Student: The target is the UBX domain of the NSFL1 cofactor p47 homolog from Dictyostelium discoideum.

Target sequence: QSQPTTTVQIRLANGSRLSTTFNHSHTLQDVINYINSSSGSNQSFDLLTGFPQKPVTNPTSTTLKDAGLLNALLIQK

Starting minibinder: SEERERRLVRRGQELNERFKEHRNLQIDGRLSNEEFLRVVEDVIRGIEEVIEEMEDPELKRELEEALELYRELEREARRLVERERRQ

Modelled complex:
Amino acid sequence: QSQPTTTVQIRLANGSRLSTTFNHSHTLQDVINYINSSSGSNQSFDLLTGFPQKPVTNPTSTTLKDAGLLNALLIQK
Amino acid sequence: SEERERRLVRRGQELNERFKEHRNLQIDGRLSNEEFLRVVEDVIRGIEEVIEEMEDPELKRELEEALELYRELEREARRLVERERRQ
């Protein structure tokens, strides 16, 4: 498939870093689902971005591209 | 003072937004790797200056996390520019 991709850096709550690839059209919920799958946990957490760090909004309807989060750092708290 | 710290926060926000804007232009093919390299170098310098002056340790840590990413992307951009020069 030729969809454009991006690499997202995620600082996990335990302090480690996860780096993985998503399509520009993937949603923030897709990122949240990936984190849960990788950790084997279904616990609730905040996903933060920007400076000062703020929670992402509308994750089920917002794509990485539209959020301005291509190749961004996301923080799990 | 509160006013100085607020100015430092605004500067950090401006640098982060400048980075995001130019990174998106690079991804879209509207900014060359060499032009992006210069932008990310400027952003890194600016963020280092903000970190040096900022008093709030939590905000400093947030900027240090961002700086780690910016430096990684700087190295990546430099490799791409070098490759382009060699053909």
């Amino acid at each position: 498939q030729s969809q454009p991709t991006t690499t997202v850096q995620i600082r996990l709550a335990n302090g480690s870093r996860l780096s993985t690839t998503f399509n520009h059209s993937h949603t923030l919920q897709d990122v949240i689902n990936y984190i849960n799958s990788s950790s084997g946990s279904n616990q609730s957490f905040d996903l933060l971005t920007g400076f000062p760090q703020k929670p992402v909004t509308n994750p089920t309807s917002t794509t990485l591209k539209d959020a301005g989060l291509l190749n961004a750092l996301l923080i799990q708290k | 003072s509160e006013e100085r710290e607020r100015r430092l926060v605004r500067r950090g926000q401006e640098l982060n937004e400048r980075f995001k804007e130019h990174r998106n232009l690079q991804i879209d093919g509207r900014l060359s790797n060499e032009e992006f390299l210069r932008v990310v170098e400027d952003v890194i310098r600016g963020i280092e200056e903000v970190i040096e002056e900022m008093e709030d340790p939590e905000l400093k840590r947030e900027l240090e996390e961002a700086l780690e990413l910016y430096r990684e992307l700087e190295r990546e951009a430099r490799r791409l520019v070098e490759r382009e020069r060699r053909q």

All structures and binding outcomes here are predicted rather than measured.

What does the first trial, binder edits V9L+G12I+E68S, do?

Tutor: Predicted affinity is about unchanged, so the starting design stays. I12 adds packing against target F51, but L9 loses target P52. S68 trades salt bridges with target R11 and R17 for a hydrogen bond to R11. Gains and losses may cancel.

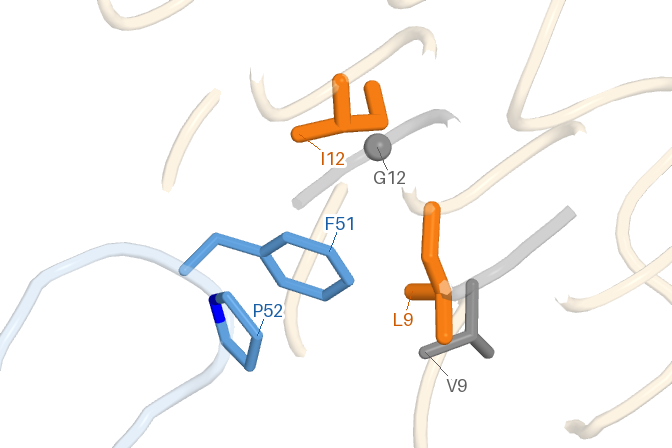
V9L+G12I beside target F51 and P52, with old side chains gray, new ones orange and target residues blue. These views use one predicted model apiece and draw its polar contacts as dashes; the text follows the consensus of the predictions, so the two can differ.

Student: What about V9H+N16I+N24F+L59Y?

Tutor: Predicted affinity falls sharply, and the binder has no reliable placement. V9 and L59 normally rest against target F51 and P52, a nonpolar patch that may not suit larger, more polar rings.

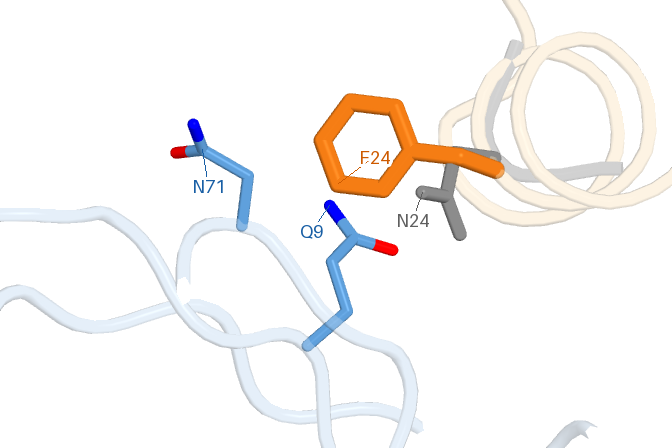
N24F near target Q9 and N71.

Student: And I27L+E62A+L69F?

Tutor: This is expected to be a much weaker binder. The edits replace E62, which hydrogen-bonds to the backbone of target Q53, and L69, which touches target L73. The new pose is too uncertain to explain the drop.

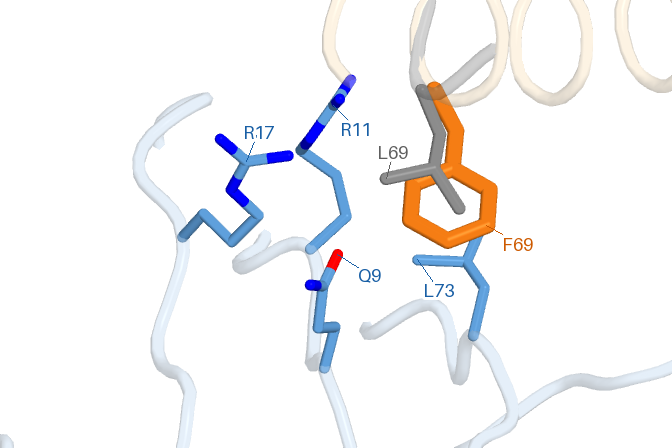
L69F among target Q9, R11, R17 and L73.

Student: How does K20H+E62N+L63Q+E65W fare?

Tutor: Predicted affinity holds roughly level. The binder shifts, with H20, N62 and Q63 hydrogen-bonding to target G68, K77 and Q53 respectively. The bulky W65 leaves target Q53 and I75 for R11, A13 and G15.

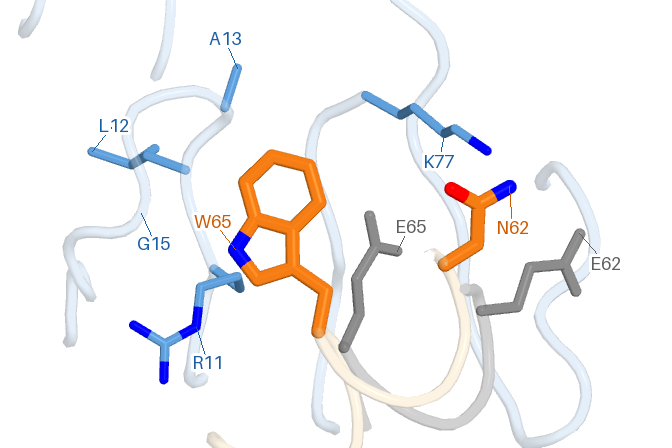
E65W+E62N with target R11, L12, A13, G15 and K77.

Student: What comes of G12V+Q13S+L69I+E72N?

Tutor: There is little change in predicted affinity. V12 meets target F51 and I69 reaches target Q9 and R17, but the short S13 loses F51 and P52, and neutral N72 cannot keep the salt bridge to R17.

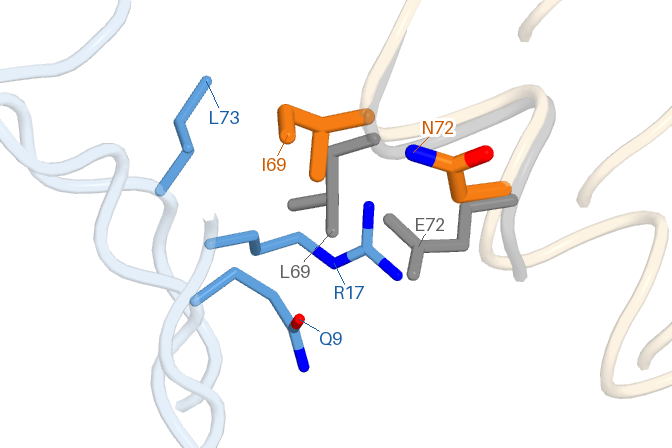
L69I+E72N beside target Q9, R17 and L73.

Student: And Q13L+D28E+E62L?

Tutor: Predicted affinity is far lower, with no dependable pose. Leucine cannot reproduce E62's side-chain hydrogen bond to target Q53, which may contribute, though Q13, against target F51 and P52, changes too.

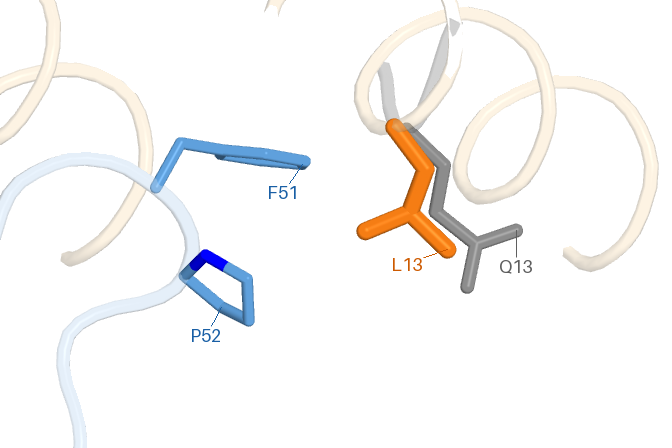
Q13L near target F51 and P52.

Student: What does G12S+Q13I+L63V do?

Tutor: Predicted affinity falls steeply. All the replaced residues lie near target F51, so the fit around that ring may suffer, but the new contacts are too uncertain to tell.

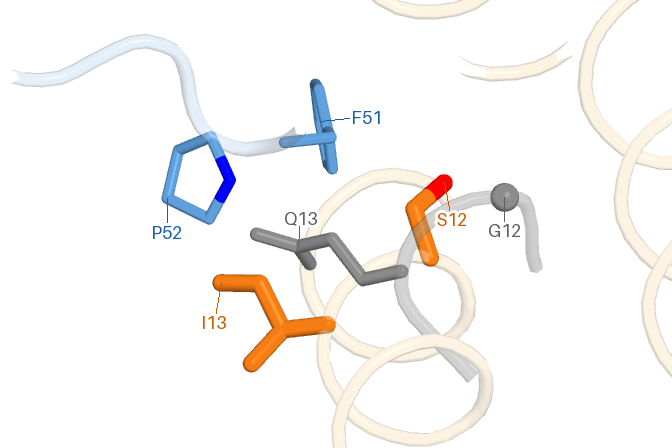
Q13I+G12S beside target F51 and P52.

Student: How about I27Y+L63M+E72F?

Tutor: It is expected to bind about equally well. Where I27 only grazes target N71, Y27 lies against target T6 and T7, hydrogen-bonding to T7. M63 keeps target F51, while F72 exchanges the salt bridge with target R17 for packing.

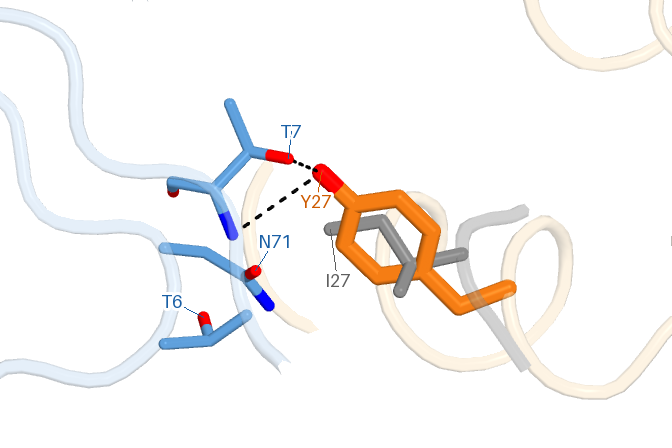
I27Y with target T6, T7 and N71.

Student: And Q13A+R23N+M54Y?

Tutor: A far weaker binder is expected. Beforehand, Q13 and M54 touch target F51, and R23 touches target N71. Without a trustworthy new pose, contacts cannot explain the loss.

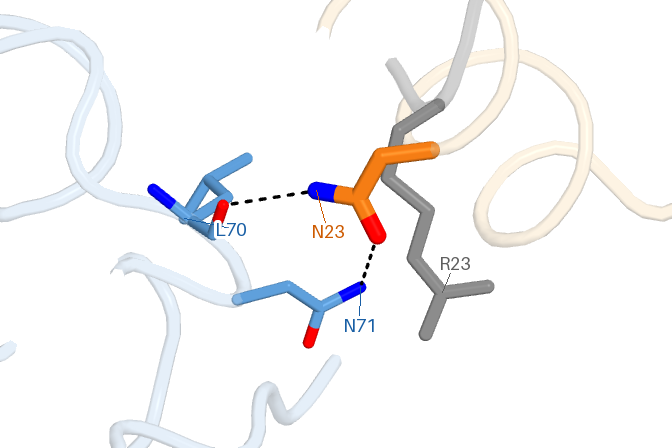
R23N near target L70 and N71.

Student: What happens with L59S+L63V+L69H+E72T?

Tutor: Predicted affinity falls. The binder shifts, and H69 hydrogen-bonds to target Q9 and N71. However, the small, polar S59 abandons target F51 and P52, and T72 lacks the salt bridge to target R17, losses that may outweigh the gains.

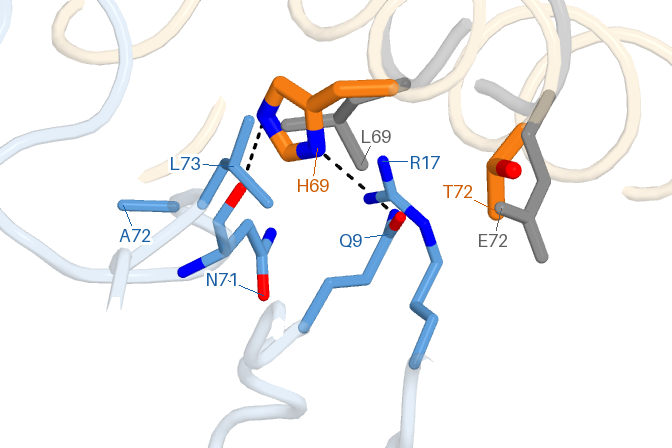
L69H+E72T among target Q9, R17, N71, A72 and L73.

Student: And N16I+N24Q+E62Q?

Tutor: Predicted affinity rises greatly, making this the best design so far. N16 and N24 hardly reach the target, whereas nonpolar I16 settles against target F51 and the longer Q24 hydrogen-bonds to target T5, T6, H24 and N71. Q62 preserves the bond to target Q53's backbone. The new contacts plausibly help, though no edit is tested alone.

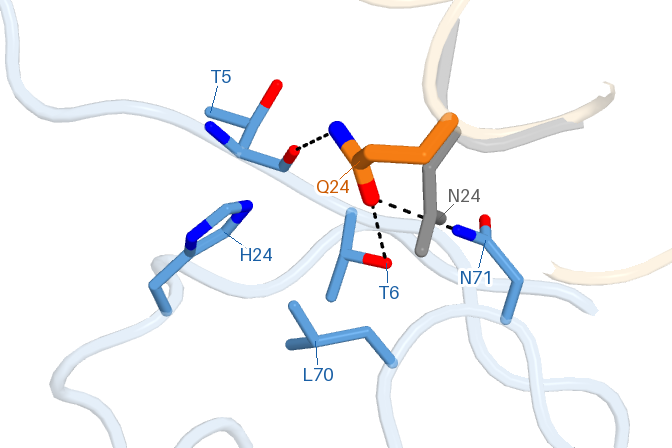
N24Q with target T5, T6, H24, L70 and N71.

Student: Building on that, what does R23N+A66L+E68Y do?

Tutor: Predicted affinity is slightly higher, and these edits carry forward. N23 adds hydrogen bonds to target T7 and N71, and L66 packs against target L73, which alanine only brushes. Y68 gives up its salt bridges to lie along target R11, S16 and R17 and bond to G15's backbone.

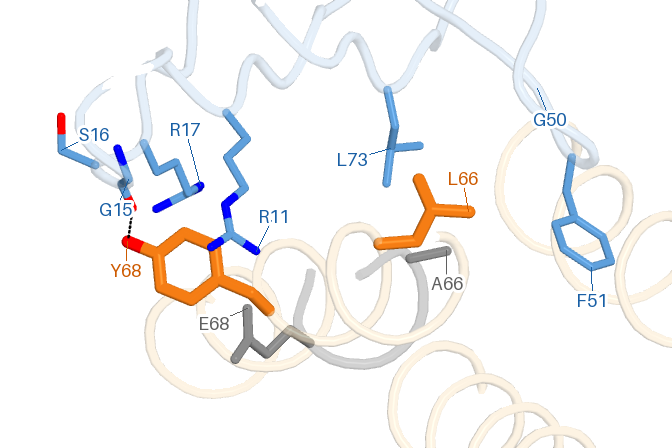
E68Y+A66L with target R11, G15, S16, R17, G50, F51 and L73.

Student: What about F19Y+N23R+Q62N+Y70L?

Tutor: Predicted affinity barely moves, so the edits are not kept. The partners largely persist: Y19 and L70 touch target L73, R23 touches target T7 and N71, and N62's amide still bonds to target Q53's backbone.

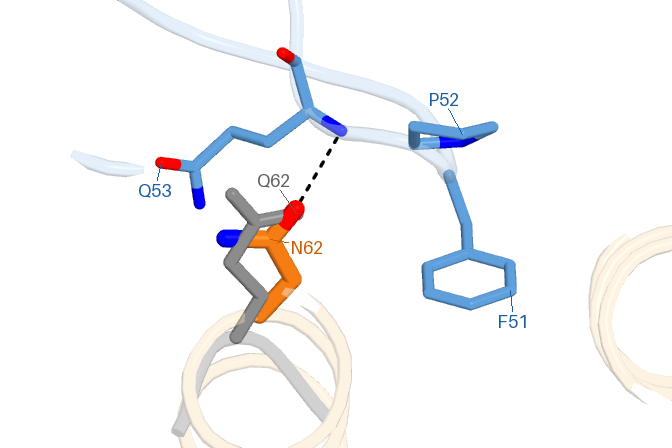
Q62N beside target F51, P52 and Q53.

Student: And E64R+Y68E+L73V?

Tutor: This is expected to be a weaker binder. E68 only skims target R11, losing tyrosine's broad contact, while V73 retains target Q9. R64 makes no lasting contact, but positive charge near R11 may be unfavorable. The cause remains unresolved.

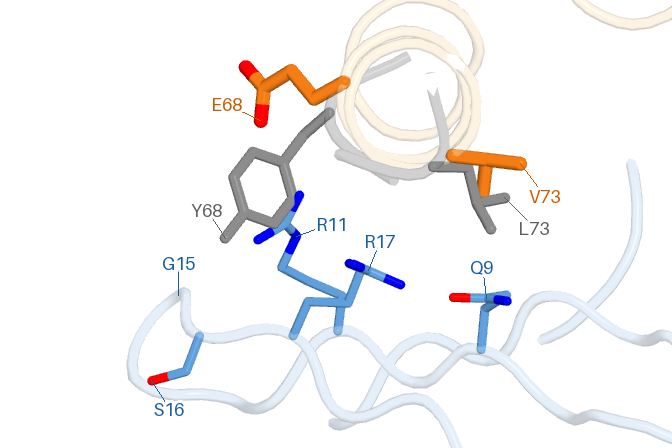
Y68E+L73V with target Q9, R11, G15, S16 and R17.

Student: How does I27Y+Y68Q+L73Y compare?

Tutor: Predicted affinity is about that of the best design so far, which stays. Y27 and Y73 add hydrogen bonds to target T5 and Q9 respectively, while Q68 gives up most of tyrosine's contacts.

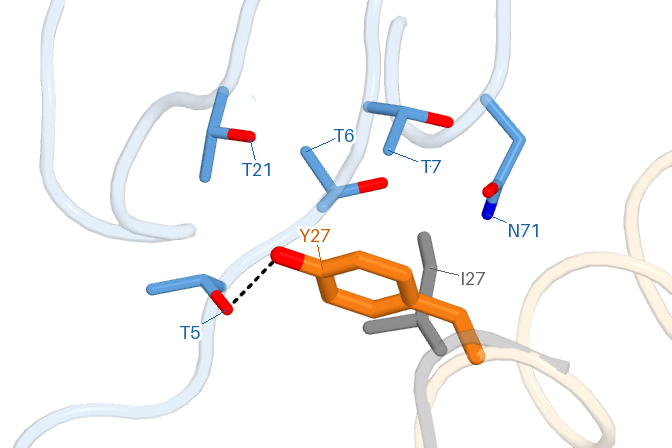
I27Y among target T5, T6, T7, T21 and N71.

Student: And M54L+Y68D+Y70L?

Tutor: Predicted affinity is much the same, and nothing carries forward. L54 nearly loses target F51, D68 scarcely reaches target R11, and L70 keeps target L73. This suggests the ring at binder position 68 is dispensable.

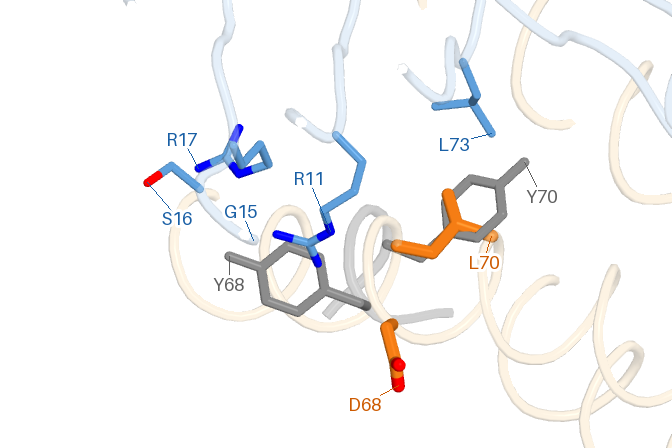
Y68D+Y70L with target R11, G15, S16, R17 and L73.

Student: What does K20H+Q62N+E65L+Y68A do?

Tutor: Predicted affinity is much lower. L65 keeps target I75 but loses glutamate's salt bridge to target K77 and hydrogen bond to Q53. N62 also drops its Q53 bond, and A68 makes little contact. H20 gains target A72 and L73, apparently too little to offset the lost polar links.

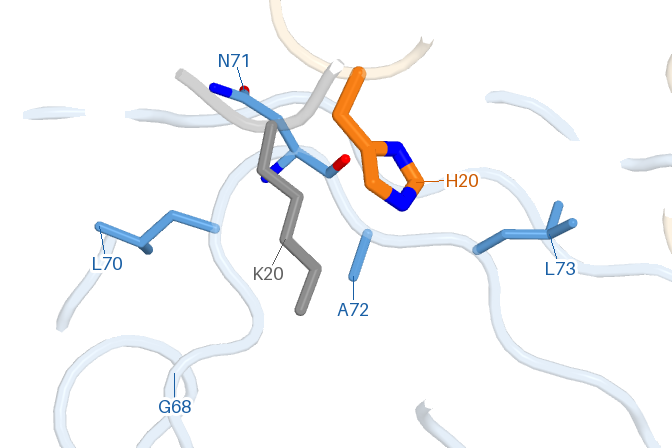
K20H among target G68, L70, N71, A72 and L73.

Student: And N23R+Y68E+Y70L+E72D?

Tutor: Predicted affinity rises slightly, and the edits are kept. E68 replaces ring packing with salt bridges to target R11 and R17, and D72 pairs with R17, which E72 merely touches. R23 still bonds to target T7, and L70 retains target L73. Charge pairing may help, but Y68E forms no such bridges alongside E64R+L73V, so context seems to matter.

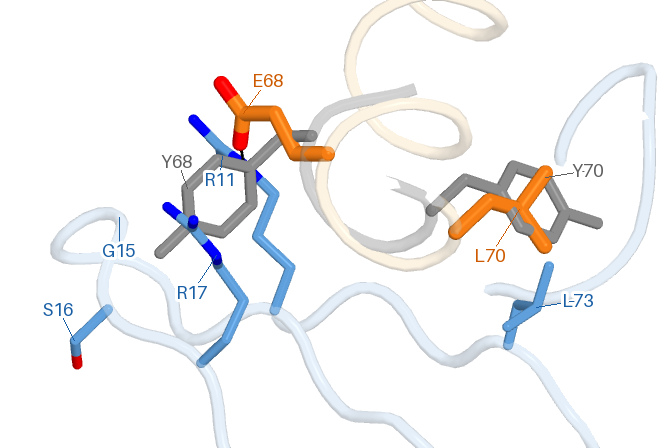
Y68E+Y70L with target R11, G15, S16, R17 and L73.

Student: Which design is best overall?

Tutor: That last one, expected to be a far stronger binder than the start. Its net edits are N16I+N24Q+E62Q+A66L+Y70L+E72D.

Final sequence: SEERERRLVRRGQELIERFKEHRQLQIDGRLSNEEFLRVVEDVIRGIEEVIEEMEDPELKRQLEELLELLRDLEREARRLVERERRQ

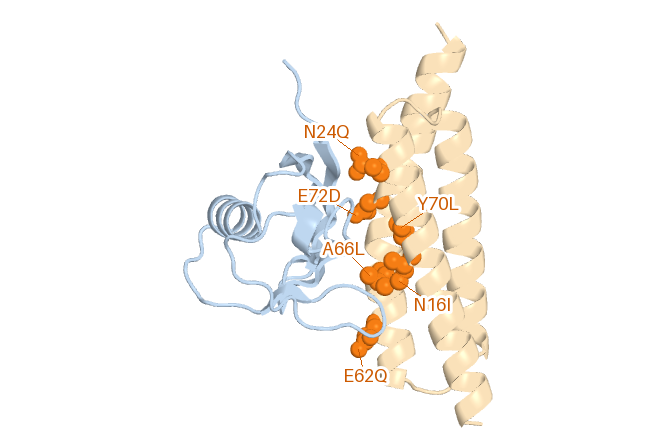
The final complex, with the target pale blue, the binder pale orange and side chains differing from the start as orange spheres.

Student: What does this target want from a binder?

Tutor: The predictions favor nonpolar side chains around two spots: binder V9, I16, M54, L59 and L63 around target F51, and binder F19, L66, L69 and L70 over target L73.

Beside these, they favor long hydrogen-bonding side chains: binder Q24 for target T5, T6 and N71, and Q62 for target Q53's backbone. Acids at binder positions 65, 68 and 72 complement target K77, R11 and R17, although 68 and 72 tolerate neutral residues.

Since edits come in groups, the warnings are tentative. The predictions disfavor designs with a nonpolar side chain at binder position 62, serine or tyrosine at 59, or changes that strip the polar links from 62 and 65 together.